# A nanobody against a Sporosarcina DUF2187 protein

The target was a DUF2187 domain-containing protein from Sporosarcina.

Target sequence: MYAIHYFEDKVEVLNVASRIIPAADESVRIKGRNGKIVSVEKVGETKYFVVVEFEKIVEKSSANLSKFGMKRK

Starting nanobody, numbered sequentially rather than by an antibody scheme: QVQLQESGGGLVQPGGSLRLSCAASGDIPYLIRMGWYRQAPGHQRELVAVKGAEGPPRYTESVKGRFTISRDNARKMVYLQMNSLKPEDTAVYYCNARVVIRRGGRNYMEDYWGQGTQVTVSS

Here is the predicted structure of the unmutated complex.
């Protein structure tokens, strides 16, 4: 059983126990947010620090989707 | 507080070698990654090599096969062996350490930097 500490930027956002060590480039969902693992660092015999890059709000895409949806019926 | 002490820079002829050293000291709960960056005049600071506590090192393409990074985890040291040096390797080389510290019941990642050491490869 491993302790997995998840970081957003420089701040820990989640700490869980897991039998599985996550890998870089893996997709994850943490507290309702989708993200991608950027790095995995072993910091003790049973402890890992994992950095996640979460999906960003894309305001331009929202505007484009609204315009795109108006095009057709 | 974390402090980084660099040494080993200098002036060398093309084809020569240098070995950079960096020691991390202070209260360091988790030293997760150490590495070397460099900055030439008029250029952005760029990654040269980085090494976590375990796993393989990573290098920028232009130094692969010529530079070797290594760590002594027990002594909190990182080294950069630079062989077959070229004039384009001329830069200030900075040691970097990424640390996790616990503050107020939370873990934070912080980056620390050395003062830099000049490496000059003169033709």

All structures and binding changes described here were predicted by computation, and none was measured in the laboratory.

## The binder's loops on the target's strands

The first step, I32V+V100L, resized two aliphatic side chains of the binder. I32 in CDR1 had rested against the target's E41, V43 and F49, and V100 in CDR3 against F7 and F49. With the starting design as the baseline, the pair lowered predicted affinity and was dropped. The variant could not be placed reliably on the target. The fit around F49 may have been sensitive to shape, although either mutation could have been responsible.

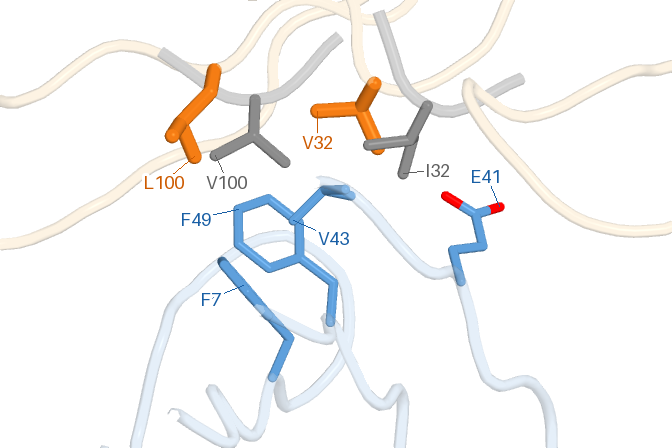
I32V+V100L beside target F7, E41, V43 and F49, with old side chains in gray, new ones in orange and target residues in blue. Dashes in these pictures mark polar contacts in a single prediction; the discussion ignores those that don't recur across predictions.

In E54M+M109Y, the binder gave up a CDR2 glutamate that formed a salt bridge with target K42, and a CDR3 methionine that lay against F7, K10 and V51 while hydrogen-bonding to K10, backbone to backbone. Carrying both mutations, it was impaired in modelled binding, and neither was kept. No dependable structure emerged. Losing the charge pair and replacing a flexible chain with a rigid ring were both plausible costs.

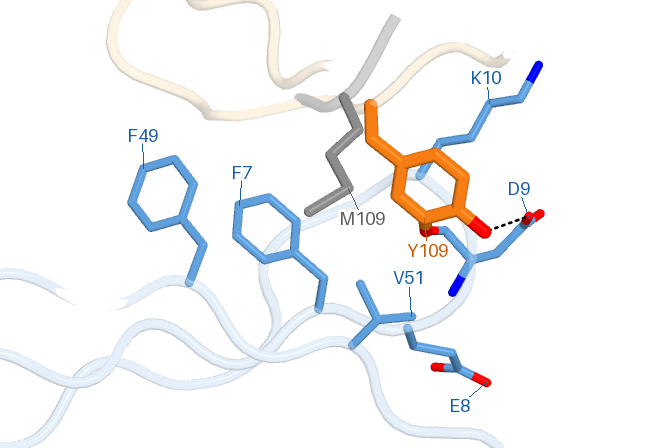
M109Y among target F7, K10, F49 and V51.

R33I+A53P altered two binder residues at the margin: R33 had grazed target E41, and A53 both E41 and K42. Relative to the starting design, the step seemed to leave predicted complex formation about the same, and it was not adopted. I33 settled against E41, while P53 stayed as peripheral as the alanine. The closer contact brought no evident net benefit.

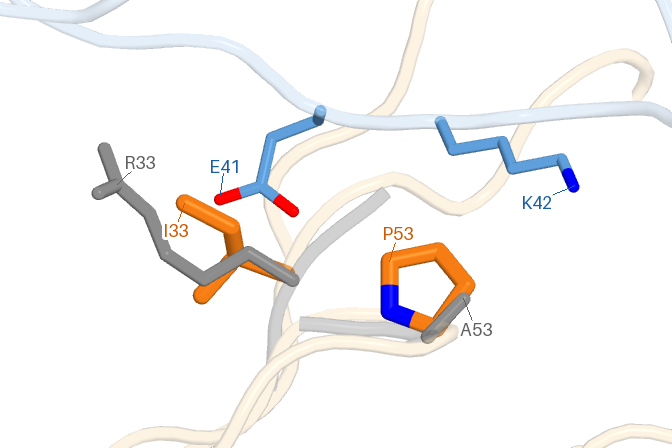
R33I+A53P beside target E41 and K42.

Next came Y30H+N107L. The binder's Y30 had covered target V43, K47 and F49, while N107 touched F7 and E12 and made hydrogen bonds to E12, including one between the backbones. The mutations appeared to render the binder about equally potent in computed binding, so the starting design stood. H30 traded the tyrosine's packing for a hydrogen bond to the V43 backbone. L107 kept the backbone pairing and spread over H5, F7, E12 and F49; nearby, binder M109 reached F49 and V100 lost F7. Gains and losses may have cancelled.

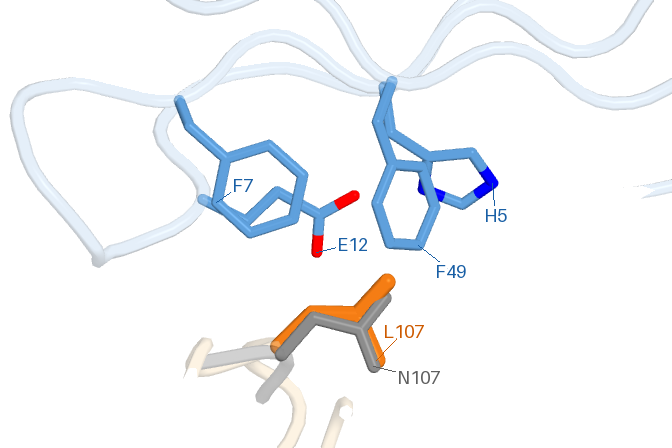
N107L with target H5, F7, E12 and F49.

## CDR3 along target K10 and V11

Y108D+D111E replaced a binder tyrosine that leaned on target V11 and lengthened an aspartate that only brushed K10. Introduced into the binder, the pair gave a compromised predicted affinity and was discarded. The geometry of the complex was uncertain. A carboxylate would be a poor partner for the nonpolar V11, but its effect was not separated from that of D111E.

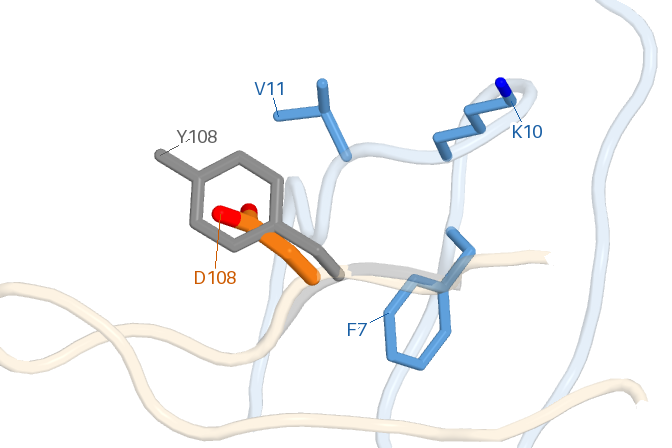
Y108D near target F7, K10 and V11.

Y108I+M109D changed adjacent binder residues, the first in contact with target V11 and the second with F7, K10 and V51. Against the starting design, the step sharply lowered computed affinity and was rejected. It yielded no trustworthy binding mode. A likely penalty was the cost of stripping water from a charged aspartate next to F7 and V51.

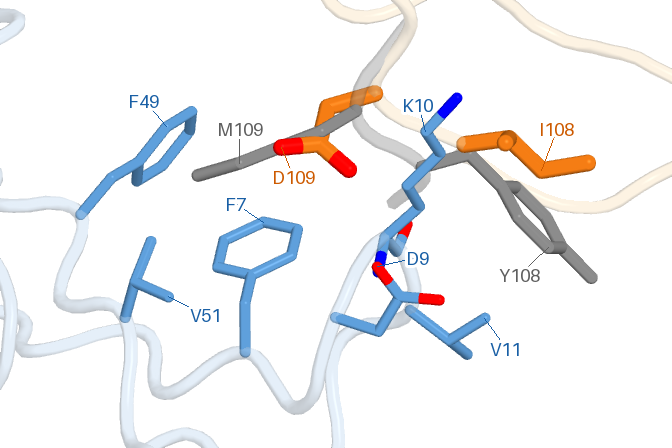
Y108I+M109D, laid onto the earlier design's pose, with target F7, K10, V11 and V51.

G52N+M109Q added a side chain to a CDR2 glycine on the fringe of target E41 and put an amide where methionine had met F7, K10 and V51. With these mutations the binder was impaired in predicted binding, and they were set aside. The new contacts could not be assigned. Glutamine is about as long as methionine, so polarity may have mattered at 109, unless the loss arose at 52.

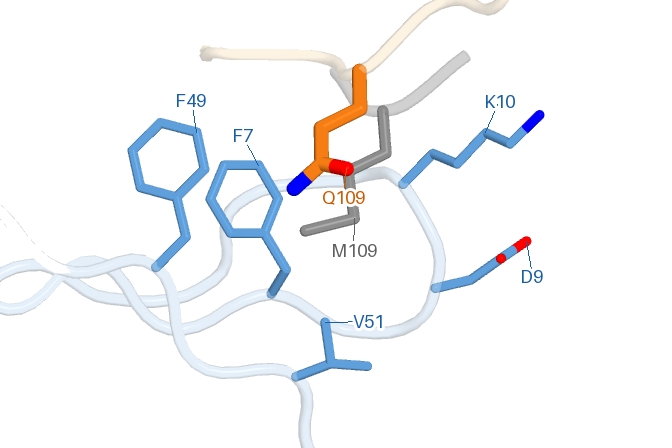
M109Q among target F7, K10, F49 and V51.

Y30I+M109W removed the binder's ring from target V43, K47 and F49 and introduced a larger one at the position facing F7, K10 and V51. In the prediction, this seemed to disfavor complex formation, leaving the starting sequence as the best design so far. No convincing placement was found. Tryptophan may have been too bulky or rigid for the methionine's site, though Y30I could also have contributed.

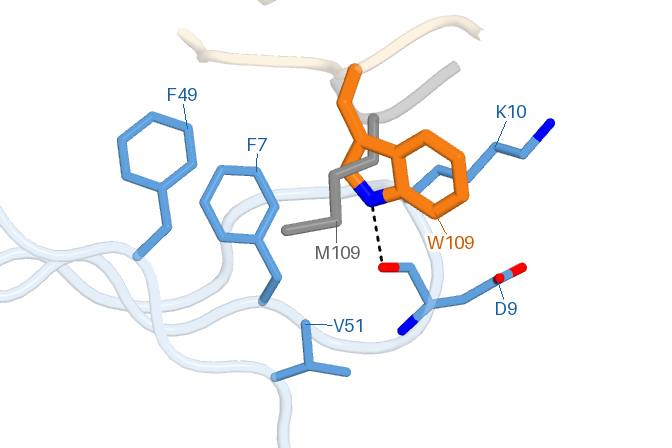
M109W with target F7, K10, F49 and V51.

## CDR1 and CDR2 around target E41

I32L+R33T moved the branch point of the binder side chain lying on target E41, V43 and F49, and shortened its neighbor, which had scarcely reached E41. The pair appeared to render the binder more potent in modelled binding, and the variant became the best design so far. L32 retained E41 and F49, and T33 fitted against E41. Binder Y30 gained a hydrogen bond to the V43 backbone but left K47, the N107 backbone gained a bond to E12, and V100 lost F7. Leucine and the compact threonine may together have seated CDR1 more comfortably.

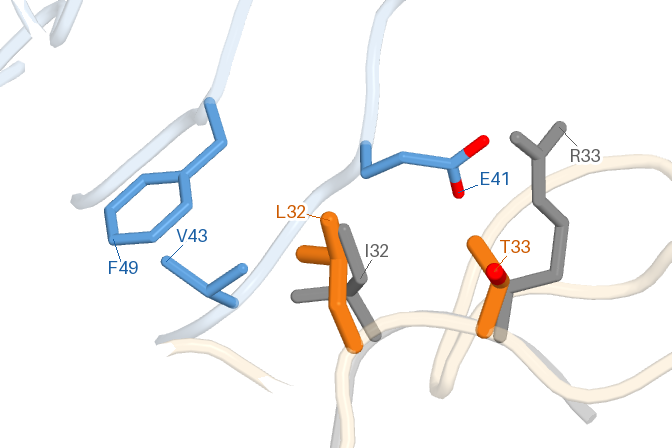
I32L+R33T beside target E41, V43 and F49.

On that background, Y30F+R58K removed the hydroxyl from a binder tyrosine that touched target V43 and bonded to its backbone, and exchanged an arginine that skimmed S39. The resulting predicted affinity was improved, and both mutations were carried forward. F30 stayed against V43 without the hydrogen bond, while K58 formed one to the backbone of target V38. The tyrosine's bond thus seemed dispensable, though the gain could not be assigned to either mutation alone.

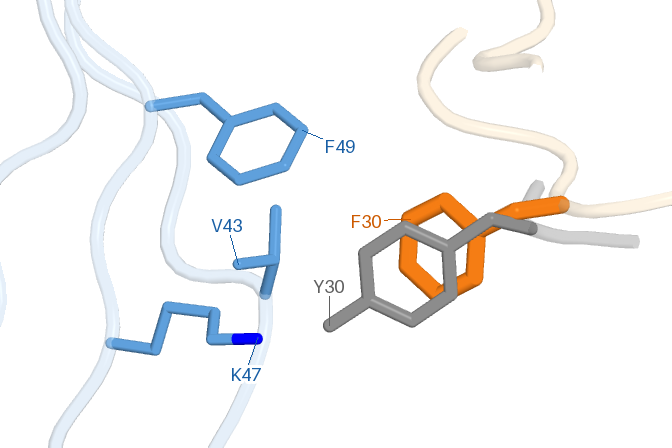
Y30F with target V43, K47 and F49.

## CDR1 and CDR3 around target F7 and F49

F30V+M109E shrank the binder's contact with target V43 and placed a charge where methionine now met F7, K10, F49 and V51. With the best design so far as the baseline, it greatly lowered predicted affinity and was abandoned. The complex had no reliable structure. As with aspartate earlier, an acid at 109 probably suited this largely nonpolar patch poorly.

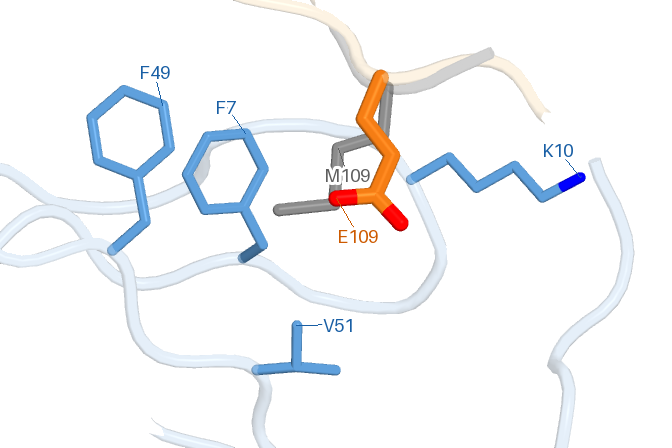
M109E, laid onto the earlier design's pose, with target F7, K10, F49 and V51.

L32I+V100I put isoleucine at two binder positions that touched target F49, with L32 also touching E41. Carrying the pair, the binder was severely impaired in computed binding, and it was not retained. Yet I32 kept both partners, I100 reached F7 as well as F49, and binder F30 gained F49. The only contact lost was a hydrogen bond from the N107 backbone to target E12. The contacts did not explain so large a decline.

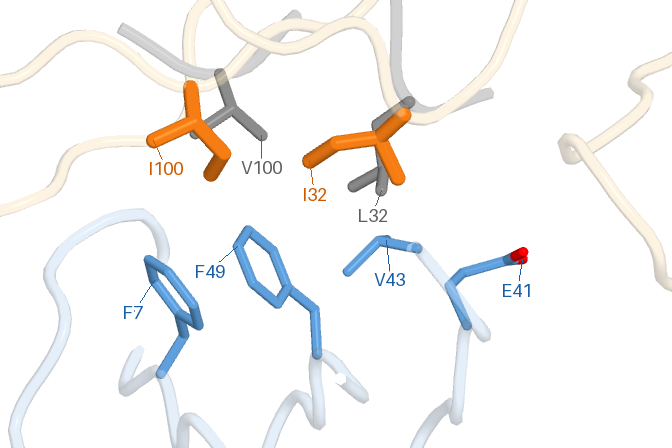
L32I+V100I beside target F7, E41, V43 and F49.

F30V+Y108R replaced two binder rings, one resting on target V43 and the other on V11. Relative to the best design so far, the step seemed to favor predicted complex formation, and the variant took its place. V30 only grazed V43 and F49, and R108 lay loosely by F7, K10 and V11. Binder R106 now packed against V11, while N107 lost a backbone hydrogen bond to E12. A modest rearrangement of CDR3 may have helped, but the contacts offered no clear cause. That V30 was tolerated here pointed to M109E as the likelier liability in F30V+M109E.

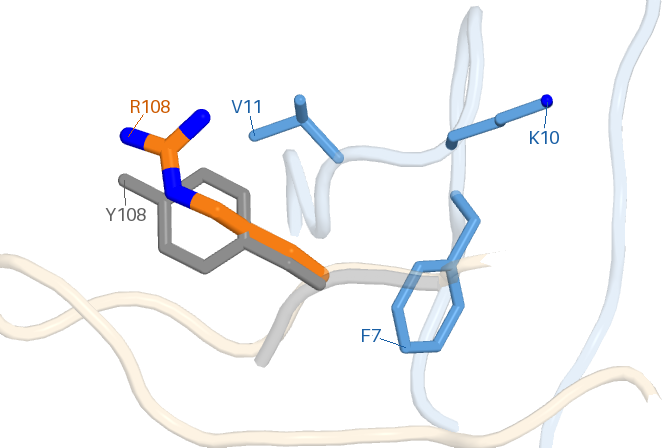
Y108R near target F7, K10 and V11.

V100G+R108Y deleted the binder side chain at 100, which had met target F49, and restored tyrosine in place of the arginine near F7, K10 and V11. The mutations appeared to make the binder less potent in modelled binding and were dropped. G100 hardly reached F49, and Y108 reclaimed V11 as R106 lost it. Binder V30 and L32 gained V43 and N107 gained F49, but L32 left E41. A gap beside F49, the reversal at 108, or both could have outweighed the added packing.

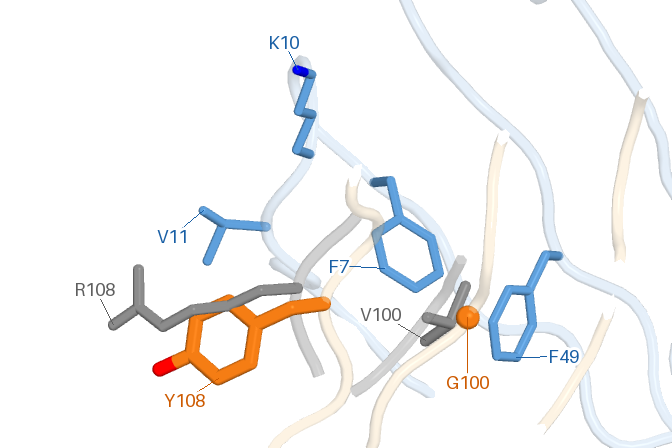
V100G+R108Y with target F7, K10, V11 and F49.

## The flanks at target E41 and E12

L32P+G52L put proline at the binder position lying on target E41 and F49, and leucine at the glycine just within reach of E41. Introduced together, they gave a heavily compromised predicted affinity and were rejected. No credible arrangement of the complex was obtained. Proline may have distorted CDR1, and leucine may have crowded a position that previously had no side chain.

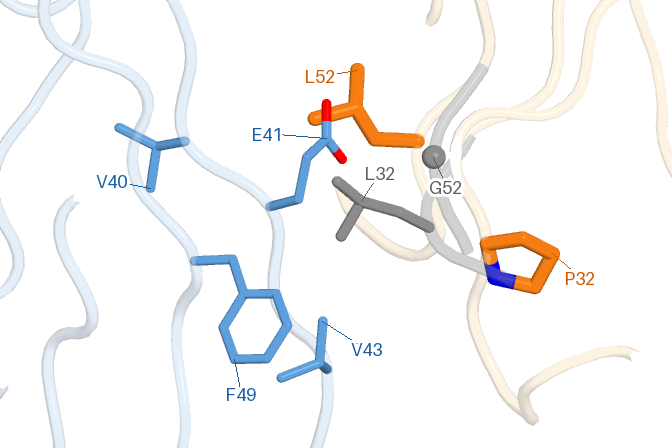
L32P+G52L, laid onto the earlier design's pose, with target V40, E41, V43 and F49.

In N107P+R108K, the binder asparagine being replaced had touched target F7 and paired with the backbone of E12, whereas the arginine had only light contact with F7, K10 and V11. Compared with the best design so far, the step lowered computed affinity steeply and was not kept. Its binding mode was unresolved. Proline lacks a backbone amide hydrogen and restricts the chain, so disrupted pairing with E12 seemed a likelier cause than the conservative change at 108.

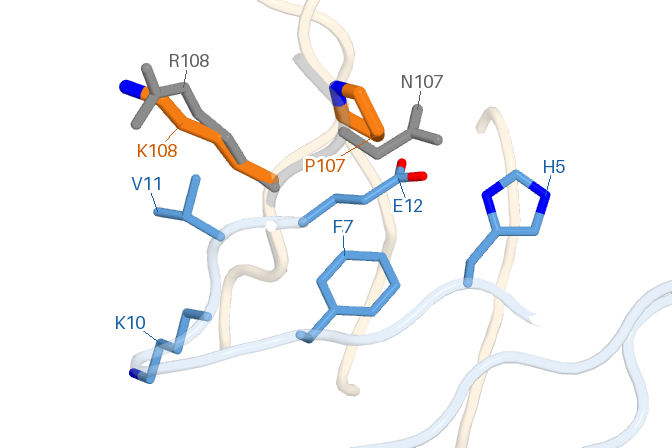
N107P+R108K, laid onto the earlier design's pose, with target F7, K10, V11 and E12.

L32I+T33R returned two CDR1 residues to their starting identities; both had lain against target E41, and L32 also against F49. With this reversal the binder was greatly impaired in predicted binding, so L32 and T33 stayed. I32 met V43 and F49 instead of E41, and R33 merely brushed E41. Close packing on that glutamate may have mattered more than an opposite charge nearby. Both steps containing L32I fared very poorly, one with the E41 contact intact, suggesting that leucine's shape also counted.

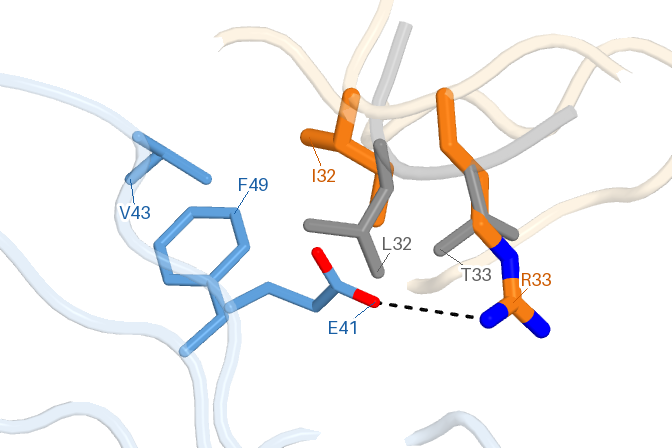
L32I+T33R beside target E41, V43 and F49.

T33R+R108Y changed the binder threonine on target E41 and the arginine loosely adjoining F7, K10 and V11. Relative to the best design so far, it seemed to disfavor modelled complex formation and was discarded. R33 made only glancing contact with E41, and Y108 again took over V11 from R106. Binder V30 gained packing on V43 and F49, but L32 lost E41 and E54 lost its salt bridge with K42. A loosened hold on E41 and K42 was one possible cause.

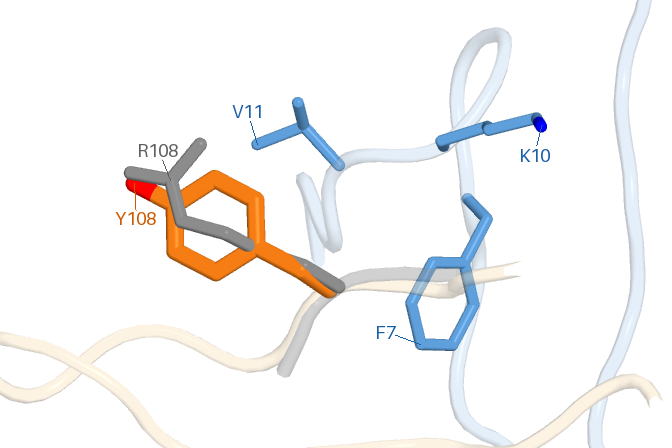
R108Y near target F7, K10 and V11.

G52D+R108E introduced acids at two binder positions of slight contact, one by target E41 and the other by F7, K10 and V11. The pair gave a severely compromised predicted affinity and was not adopted. The variant could not be positioned with confidence. D52 may have been repelled by E41, and E108, like the earlier aspartate, may have been ill suited to V11 despite the nearby K10.

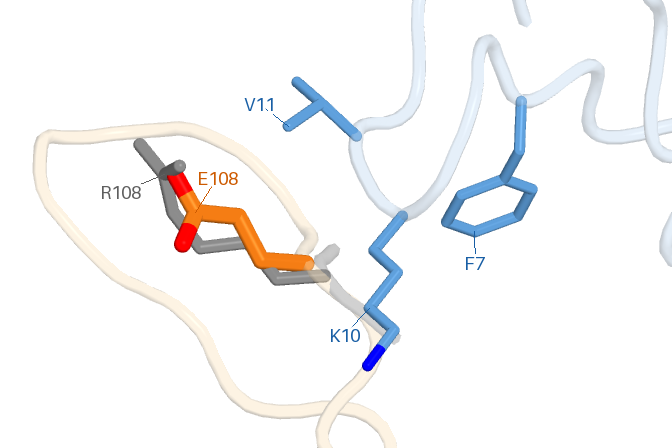
R108E with target F7, K10 and V11.

## The interface as a whole

The best design overall came from the F30V+Y108R step and differed from the start by Y30V+I32L+R33T+R58K+Y108R. Its predicted binding was far better than that of the starting nanobody, although the modelled interface was only moderately certain.

Final sequence: QVQLQESGGGLVQPGGSLRLSCAASGDIPVLLTMGWYRQAPGHQRELVAVKGAEGPPKYTESVKGRFTISRDNARKMVYLQMNSLKPEDTAVYYCNARVVIRRGGRNRMEDYWGQGTQVTVSS

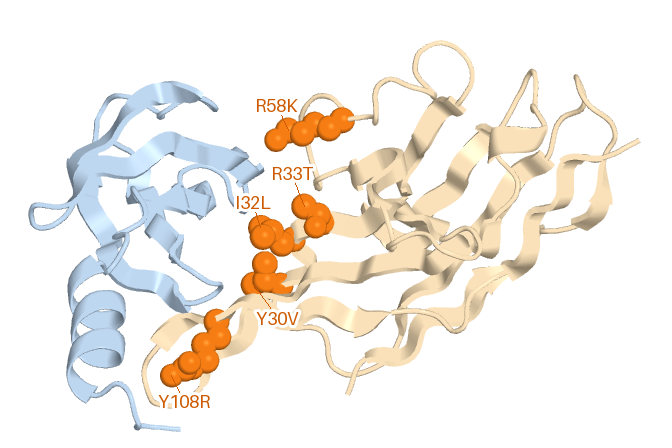
The final complex, with the target in pale blue, the binder in pale orange and side chains that differ from the start as orange spheres.

The predictions favored a binder that combined backbone pairing at target K10 and E12 with nonpolar cover for F7, F49 and V51. In CDR3, N107 and M109 supplied the pairing, M109 and V100 much of the cover, and R106 lay on V11 while bonding to the E12 backbone. Position 109 appeared to need a flexible, nonpolar side chain: every variant with an aromatic, amide or acid there fared worse, the acids most of all. Position 107 accepted asparagine or leucine, and arginine was preferred at 108 despite its light contact. Target K10 also formed a salt bridge with binder D111, but sat close to the like charge of binder R98.

Around target E41, the predictions favored leucine at binder position 32, a compact threonine at 33 and a glutamate at 54 to pair with K42. Position 30 did not require a ring. Lysine at 58 accompanied a gain, although its hydrogen bond was not among the final contacts.

The changes to avoid, on these predictions, were acids at binder positions 108 and 109, proline at 32 or 107, a return to isoleucine at 32 or arginine at 33, and replacement of G52 or V100. Because mutations always came in pairs, each single-position preference remained an inference. Added contacts alone did not ensure better predicted binding; side-chain shape and an intact backbone pairing seemed to be the better guides.